Q: The target is an ABM domain-containing protein from Acidimicrobiales, with this sequence: MDVSTIAIATFRCSPEGRSALTDFLSGEEGLSVTRAYEGAIRIETLLSNDSDDVILYEEWESVEHHQAYLGWRVETGLADFMSSNGIEFEISYHELSSI

The starting binder is this nanobody, numbered sequentially along its chain: QVQLVESGGGLVQAGGSLRLSCAASGSIYSIYTMGWYRQAPGKQRELVAAILSERYTEYADSVKGRFTISRDNAKNTVYLQMNSLKPGDTAVYYCNLKQWINNYRRRYWGQGTQVTVSS

Co-folded model of the target and the binder:
Amino acid sequence: MDVSTIAIATFRCSPEGRSALTDFLSGEEGLSVTRAYEGAIRIETLLSNDSDDVILYEEWESVEHHQAYLGWRVETGLADFMSSNGIEFEISYHELSSI
Amino acid sequence: QVQLVESGGGLVQAGGSLRLSCAASGSIYSIYTMGWYRQAPGKQRELVAAILSERYTEYADSVKGRFTISRDNAKNTVYLQMNSLKPGDTAVYYCNLKQWINNYRRRYWGQGTQVTVSS
């Protein structure tokens, strides 16, 4: 498998939820851990101008690598964090195009 | 710009122990991981263990409870204590360093050290 995958994680937040999420993502348990996880290649954070959404553009070696990472986050508290802050999120997988 | 020097491999009987070491030098940023991958003949290289910090380590399922990764912050050195070794642990073990430049991963590899576990 030579082709990496792009995971788009969209977090739908209130203003307070966005503040809590961005604090988490920038902290010691946030994206530095994500970047270190096996299979992570590139992680960018996008802050929506038209809503309080936060979008992560993530390049991973495979869908399986990202799913293992997400499973680990869920087991270590992600679901509780999202619920407590009123955050809903979804993940979609994509292939980067040369267009 | 990053050099990794491994040591500690060798031949050991099943049930035995080895300790691998890897020292890093060169252009190393403030946030990076070190770890160990292994490759047996005819197989793909696989993660064994990695450490970002004292609080964040990763292990392959096949080695949990038997292997322990640690680092000496003063020496930029990572260690892999391998206990209860099995013939299936036989492989070339590669030291690895990962750091990020403009949010892109950069990986660096050692030369590899042979670990052979006889039954």

A: All structures and binding effects here come from predictions of the complex, not from measurements.

Q: What does R105S do to the binder?

A: R105, in CDR3, forms a salt bridge with target E61, lies against I41 and hydrogen-bonds to the backbone of A40 and I41. With serine, predicted binding is greatly reduced. The mutant has no reliable docked position, probably because serine is too short to reach E61 or cover I41.

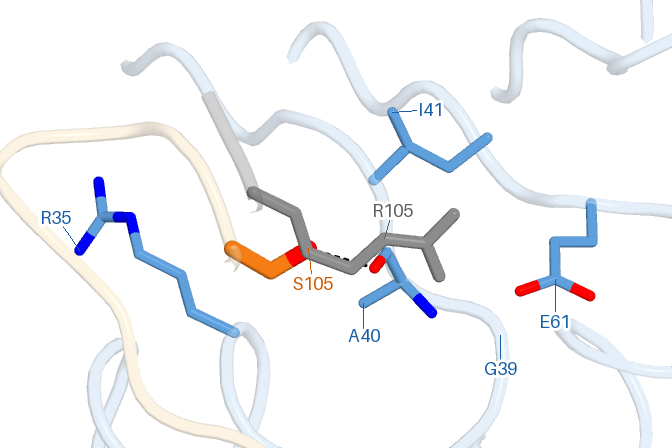
R105S beside target A40, I41 and E61, with the old side chain gray, the new one orange and target residues blue. These views use one predicted model apiece and draw its polar contacts as dashes; the text follows the consensus of the predictions, so the two can differ.

Q: And Y104L, next door?

A: Binder Y104 rests against target R42. Predicted binding is essentially unchanged, so the starting design remains the incumbent, the best so far. Leucine rests on R42 too, suggesting that this contact does not need an aromatic ring.

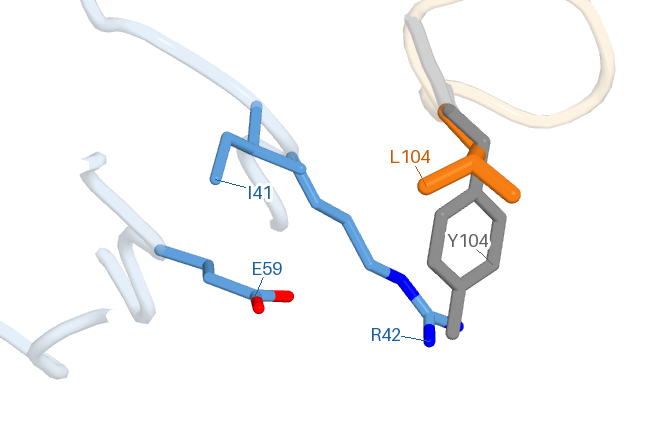
Y104L with target I41, R42 and E59.

Q: What about R55Q in CDR2?

A: R55 makes a salt bridge with E28 in a target loop. This mutant is far less likely to bind, by the model, and cannot be placed with confidence. Glutamine is polar but neutral, so the missing positive charge is the likely cause.

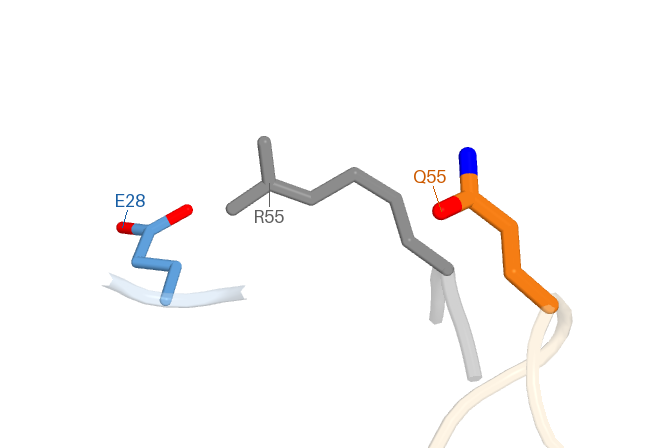
R55Q near target E28.

Q: How does N103G fare?

A: N103, in CDR3, hydrogen-bonds to target R35 and E44 and sits against E44. Computed binding goes down sharply. No convincing complex emerges, perhaps because glycine both removes the side-chain amide and loosens the loop.

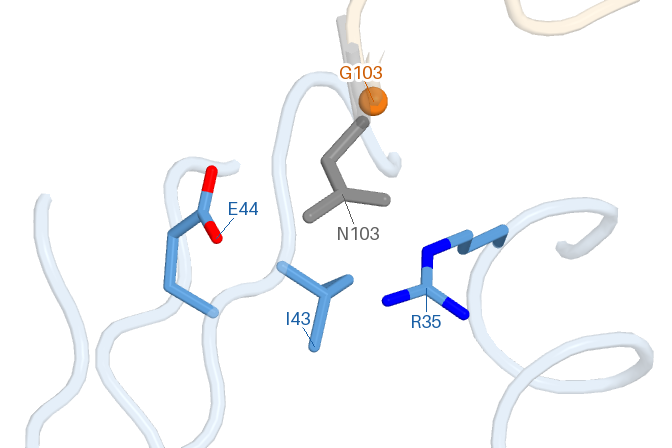
N103G with target R35, I43 and E44.

Q: What happens with R105P?

A: This again replaces the arginine that holds target A40, I41 and E61. The mutant is a much poorer predicted binder, with no dependable pose. Proline lacks both the charge and a backbone NH, so it may spoil the main-chain pairing with I41 as well as the salt bridge.

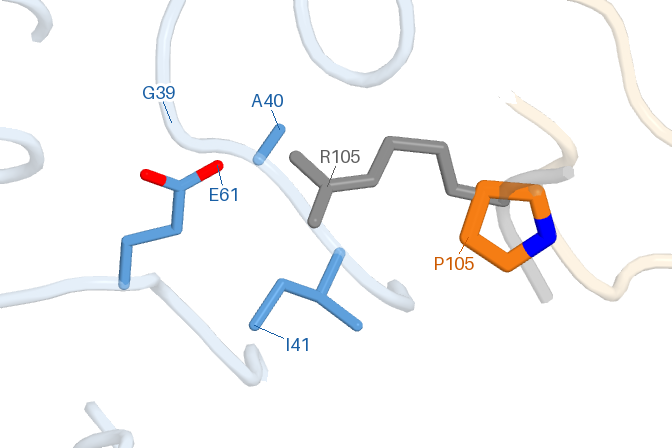
R105P beside target A40, I41 and E61.

Q: Suppose I31D and T33S come together in CDR1?

A: Binder I31 has no steady contact, while T33 leans on A36 in a target helix. Predicted binding is improved, and this mutant becomes the incumbent. D31 just grazes target S32, and S33 only brushes A36. Aspartate may suit this polar edge better than isoleucine, but such light contacts explain little, and neither swap can be credited alone.

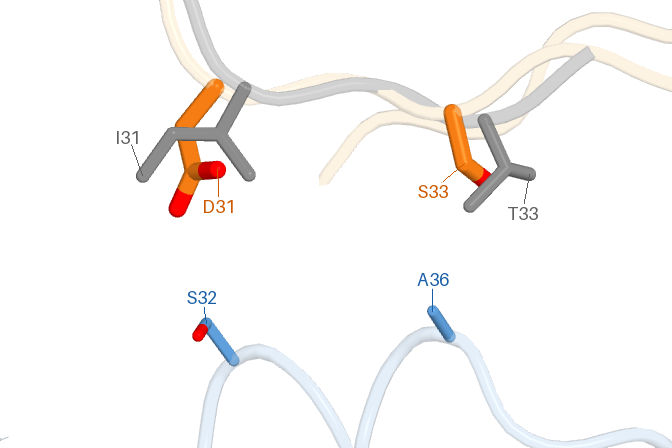
I31D and T33S with target S32 and A36.

Q: On that background, what does L52S do?

A: L52, in CDR2, covers target V33 and A36. The swap is computed to be strongly unfavorable, and the binder's placement becomes uncertain. A small polar serine presumably cannot bury this hydrophobic face of the helix.

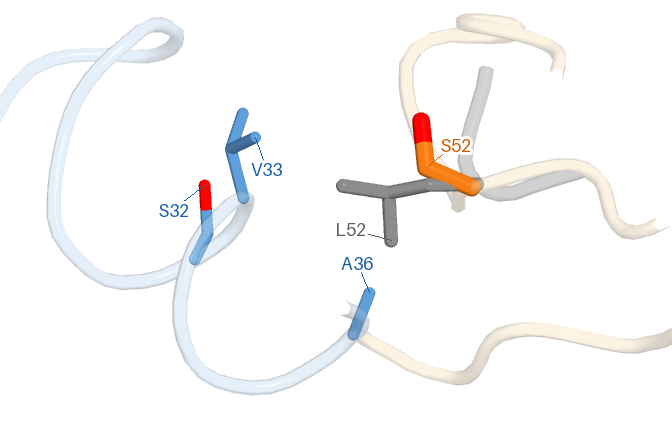
L52S laid onto the earlier design's pose, with target S32, V33 and A36.

Q: And Q99D?

A: Q99 lies in CDR3 with no lasting hold on the target. Computed binding goes up, and the swap is carried forward. D99 has no steady contact either, but binder L52 now also meets target Y37 and W72, while binder Y56 trades target V33 for T76. The effect may be an indirect change in how the binder sits, though the contacts do not show why.

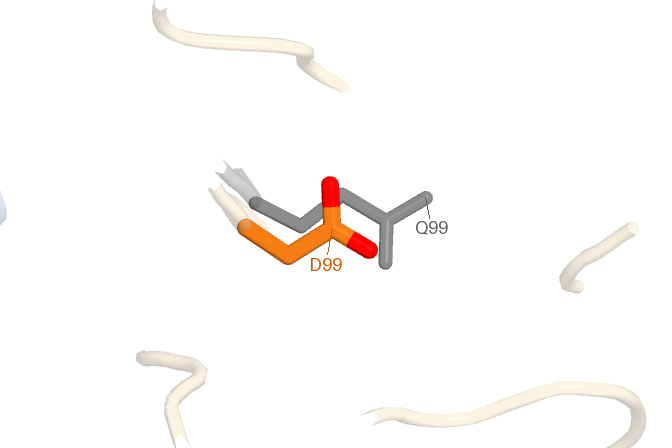
Q99D, with no target residue close enough to be drawn.

Q: What comes of S33K together with R55G?

A: In the incumbent, S33 lightly touches target A36, and R55 now just reaches E29. The double mutant is much less likely to bind, by the model, and has no trustworthy pose. Lysine may crowd the helix, while glycine removes a positive charge near acidic residues. That fits R55Q, but the blame cannot be divided here.

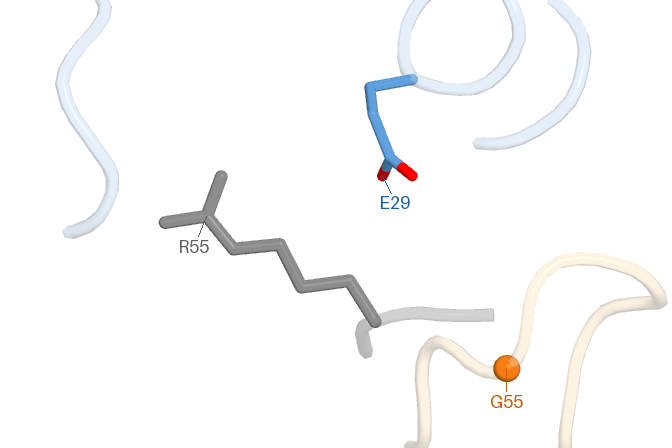
R55G laid onto the earlier design's pose, near target E29.

Q: How about Y104R?

A: Y104 at this stage both lies against target R42 and hydrogen-bonds to it. Computed binding stays about level, so the incumbent keeps its tyrosine. Arginine still lies on R42 and gains a salt bridge with target E59, but repulsion from R42 may cancel the benefit. The packing changes at binder L52 and Y56 that came with Q99D also reverse.

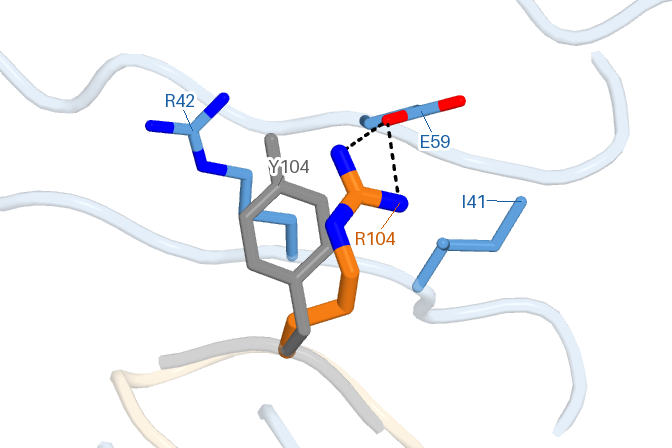
Y104R with target I41, R42 and E59.

Q: What is the effect of T57S?

A: T57, in CDR2, makes no consistent contact with the target. The mutant is a better predicted binder and takes over as the incumbent. S57 makes none either, so the contacts leave this gain unexplained.

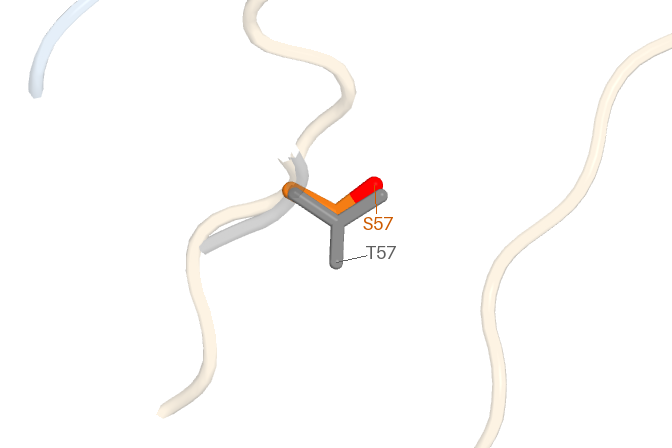
T57S, with no target residue near enough to show.

Q: And L52I?

A: L52 now nestles among target V33, A36, Y37 and W72. Predicted binding is reduced, and leucine stays. Isoleucine meets the same residues, so the difference may lie in shape, since it branches closer to the backbone. Taken with L52S, this suggests that the site needs both a hydrophobic side chain and a close fit.

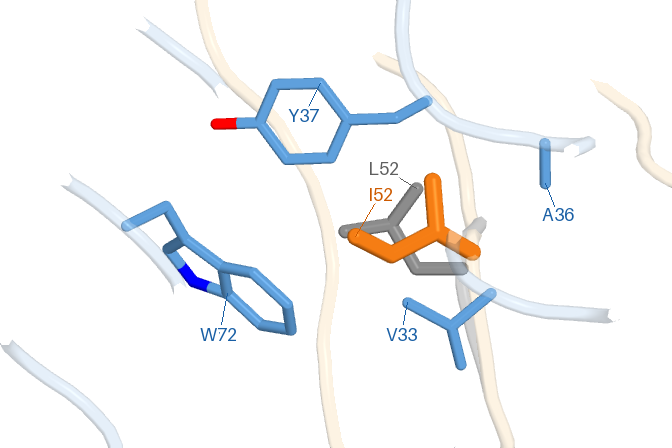
L52I among target V33, A36, Y37 and W72.

Q: What about E58K paired with R105T?

A: E58, in CDR2, lies against target Y37 and E38 and hydrogen-bonds to the E38 backbone; R105 still holds A40, I41 and E61. Computed binding goes down a long way. K58 retains only the Y37 contact. T105 keeps the bonds to the target backbone but loses the I41 packing and E61 salt bridge, and binder L47 leaves target E38. Losing the arginine could be enough, judging from the single swaps, though K58 may contribute.

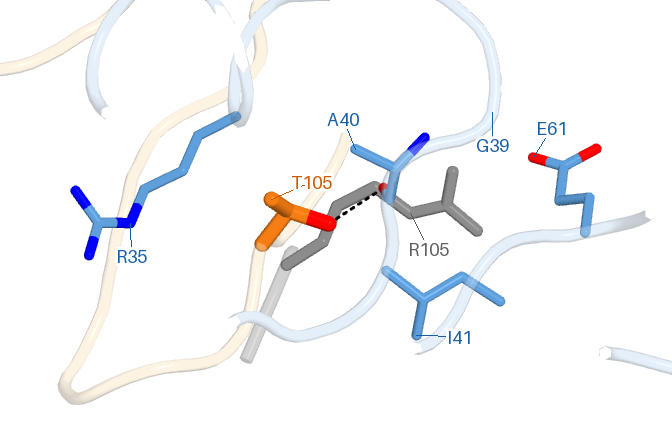
R105T beside target A40, I41 and E61.

Q: And Y56N with R105K?

A: Y56, in CDR2, spreads across target E29, W72 and T76, and R105 has the same partners as before. The pair is computed to be highly unfavorable. N56 hydrogen-bonds to E29 and keeps W72 but loses T76. K105 bonds to the target backbone at R35, Y37, A40 and I41, yet neither covers I41 nor pairs with E61. Positive charge alone seems not to reproduce arginine's contacts, although the lost tyrosine ring may matter too.

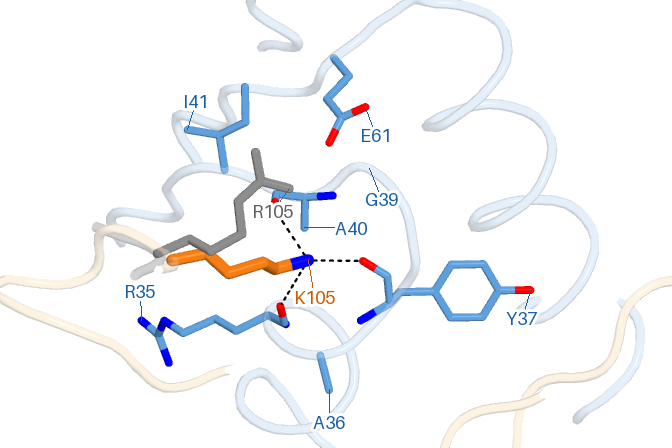
R105K with target R35, Y37, A40, I41 and E61.

Q: What does S53H do?

A: S53, in CDR2, sits just within reach of target E28, E29 and V33. Histidine makes a far poorer predicted binder. It presses against those same residues, but its binder neighbors give up contacts: L52 with target V33, R55 with E29, and Y56 with T76. The ring probably wedges the loop away where there is room only for something small.

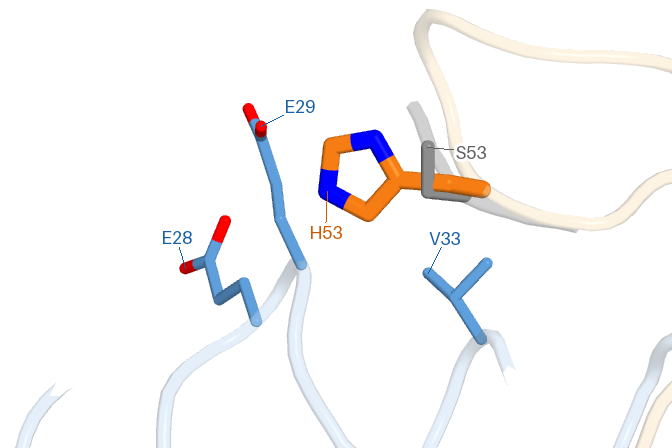
S53H against target E28, E29 and V33.

Q: How does E58Q fare?

A: E58 touches target Y37 and E38 and bonds to the E38 backbone. This mutant is more likely to bind, by the model, and becomes the incumbent. Q58 keeps the Y37 contact and the backbone bond, though it no longer lies against E38. Removing a negative charge beside that glutamate plausibly helps. Elsewhere, binder S33 settles on target A36, K98 gains a bond to the target's R35 backbone, and W100 shifts from target A36 to A40. Binder R55 loses its packing on E29, and N103 its bond to R35.

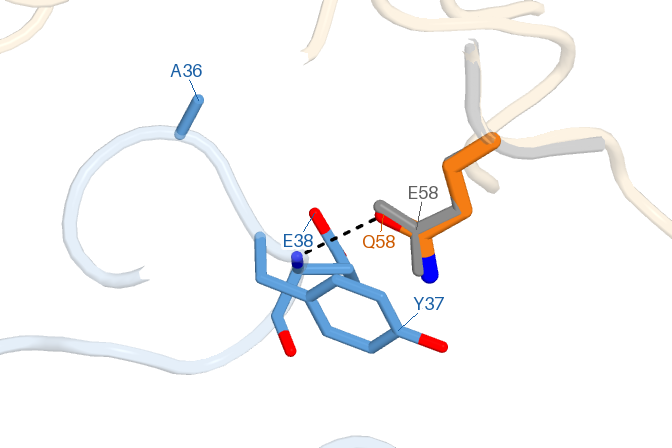
E58Q with target A36, Y37 and E38.

Q: And E54D?

A: E54, in CDR2, only skims target E28. Predicted binding is about the same, and the incumbent stands. The shorter aspartate has no steady contact, which suggests that the original touch contributes little.

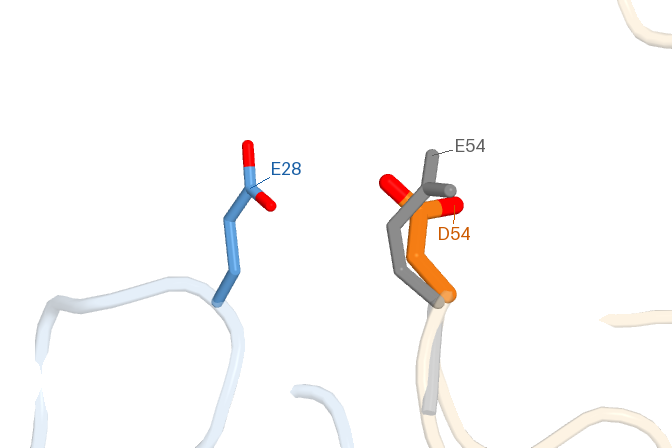
E54D near target E28.

Q: Which design is best overall?

A: The one carrying I31D, T33S, T57S, E58Q and Q99D. It is a far better predicted binder than the start, with a confidently modelled interface. Its sequence is: QVQLVESGGGLVQAGGSLRLSCAASGSIYSDYSMGWYRQAPGKQRELVAAILSERYSQYADSVKGRFTISRDNAKNTVYLQMNSLKPGDTAVYYCNLKDWINNYRRRYWGQGTQVTVSS

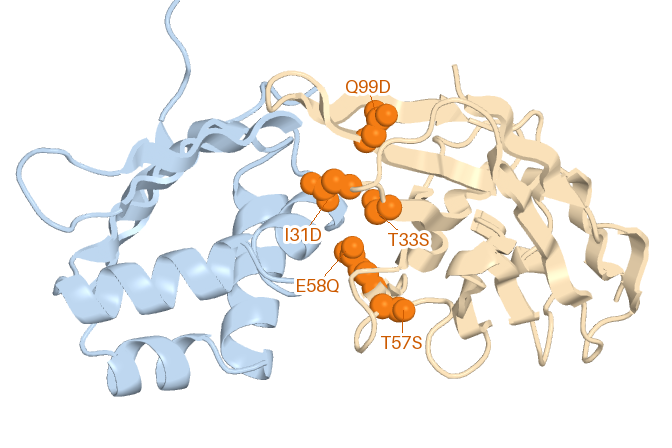
The whole final complex, with the target pale blue, the binder pale orange and side chains that differ from the start as orange spheres.

Q: So what does this target want from a binder?

A: The predictions favor a CDR3 that pairs its backbone with the target strand at I41 and I43. Binder position 105 calls for arginine, which covers target I41 and reaches E61; every mutant replacing it has far lower predicted binding. Asparagine suits 103, bonding to target E44, whereas 104 accepts tyrosine, leucine or arginine against R42. Binder K98 and W100 engage the surface around target R35, and framework Y37 and L47 meet target E38, though none of these is varied.

In CDR2, the model prefers leucine at 52 for the hydrophobic patch of target V33, A36, Y37 and W72. It also favors a small serine at 53, arginine at 55 beside the target's acidic E28 and E29, and neutral glutamine at 58 beside E38. Binder Y56 extends the packing to target T76, and in CDR1, D31 ends up salt-bridged to target R35, but neither is tested alone. Binder S57 and D99 improve predicted binding without steady contacts. The predictions argue against serine or isoleucine at 52, bulk at 53, losing the charge at 55, glycine at 103 and giving up R105.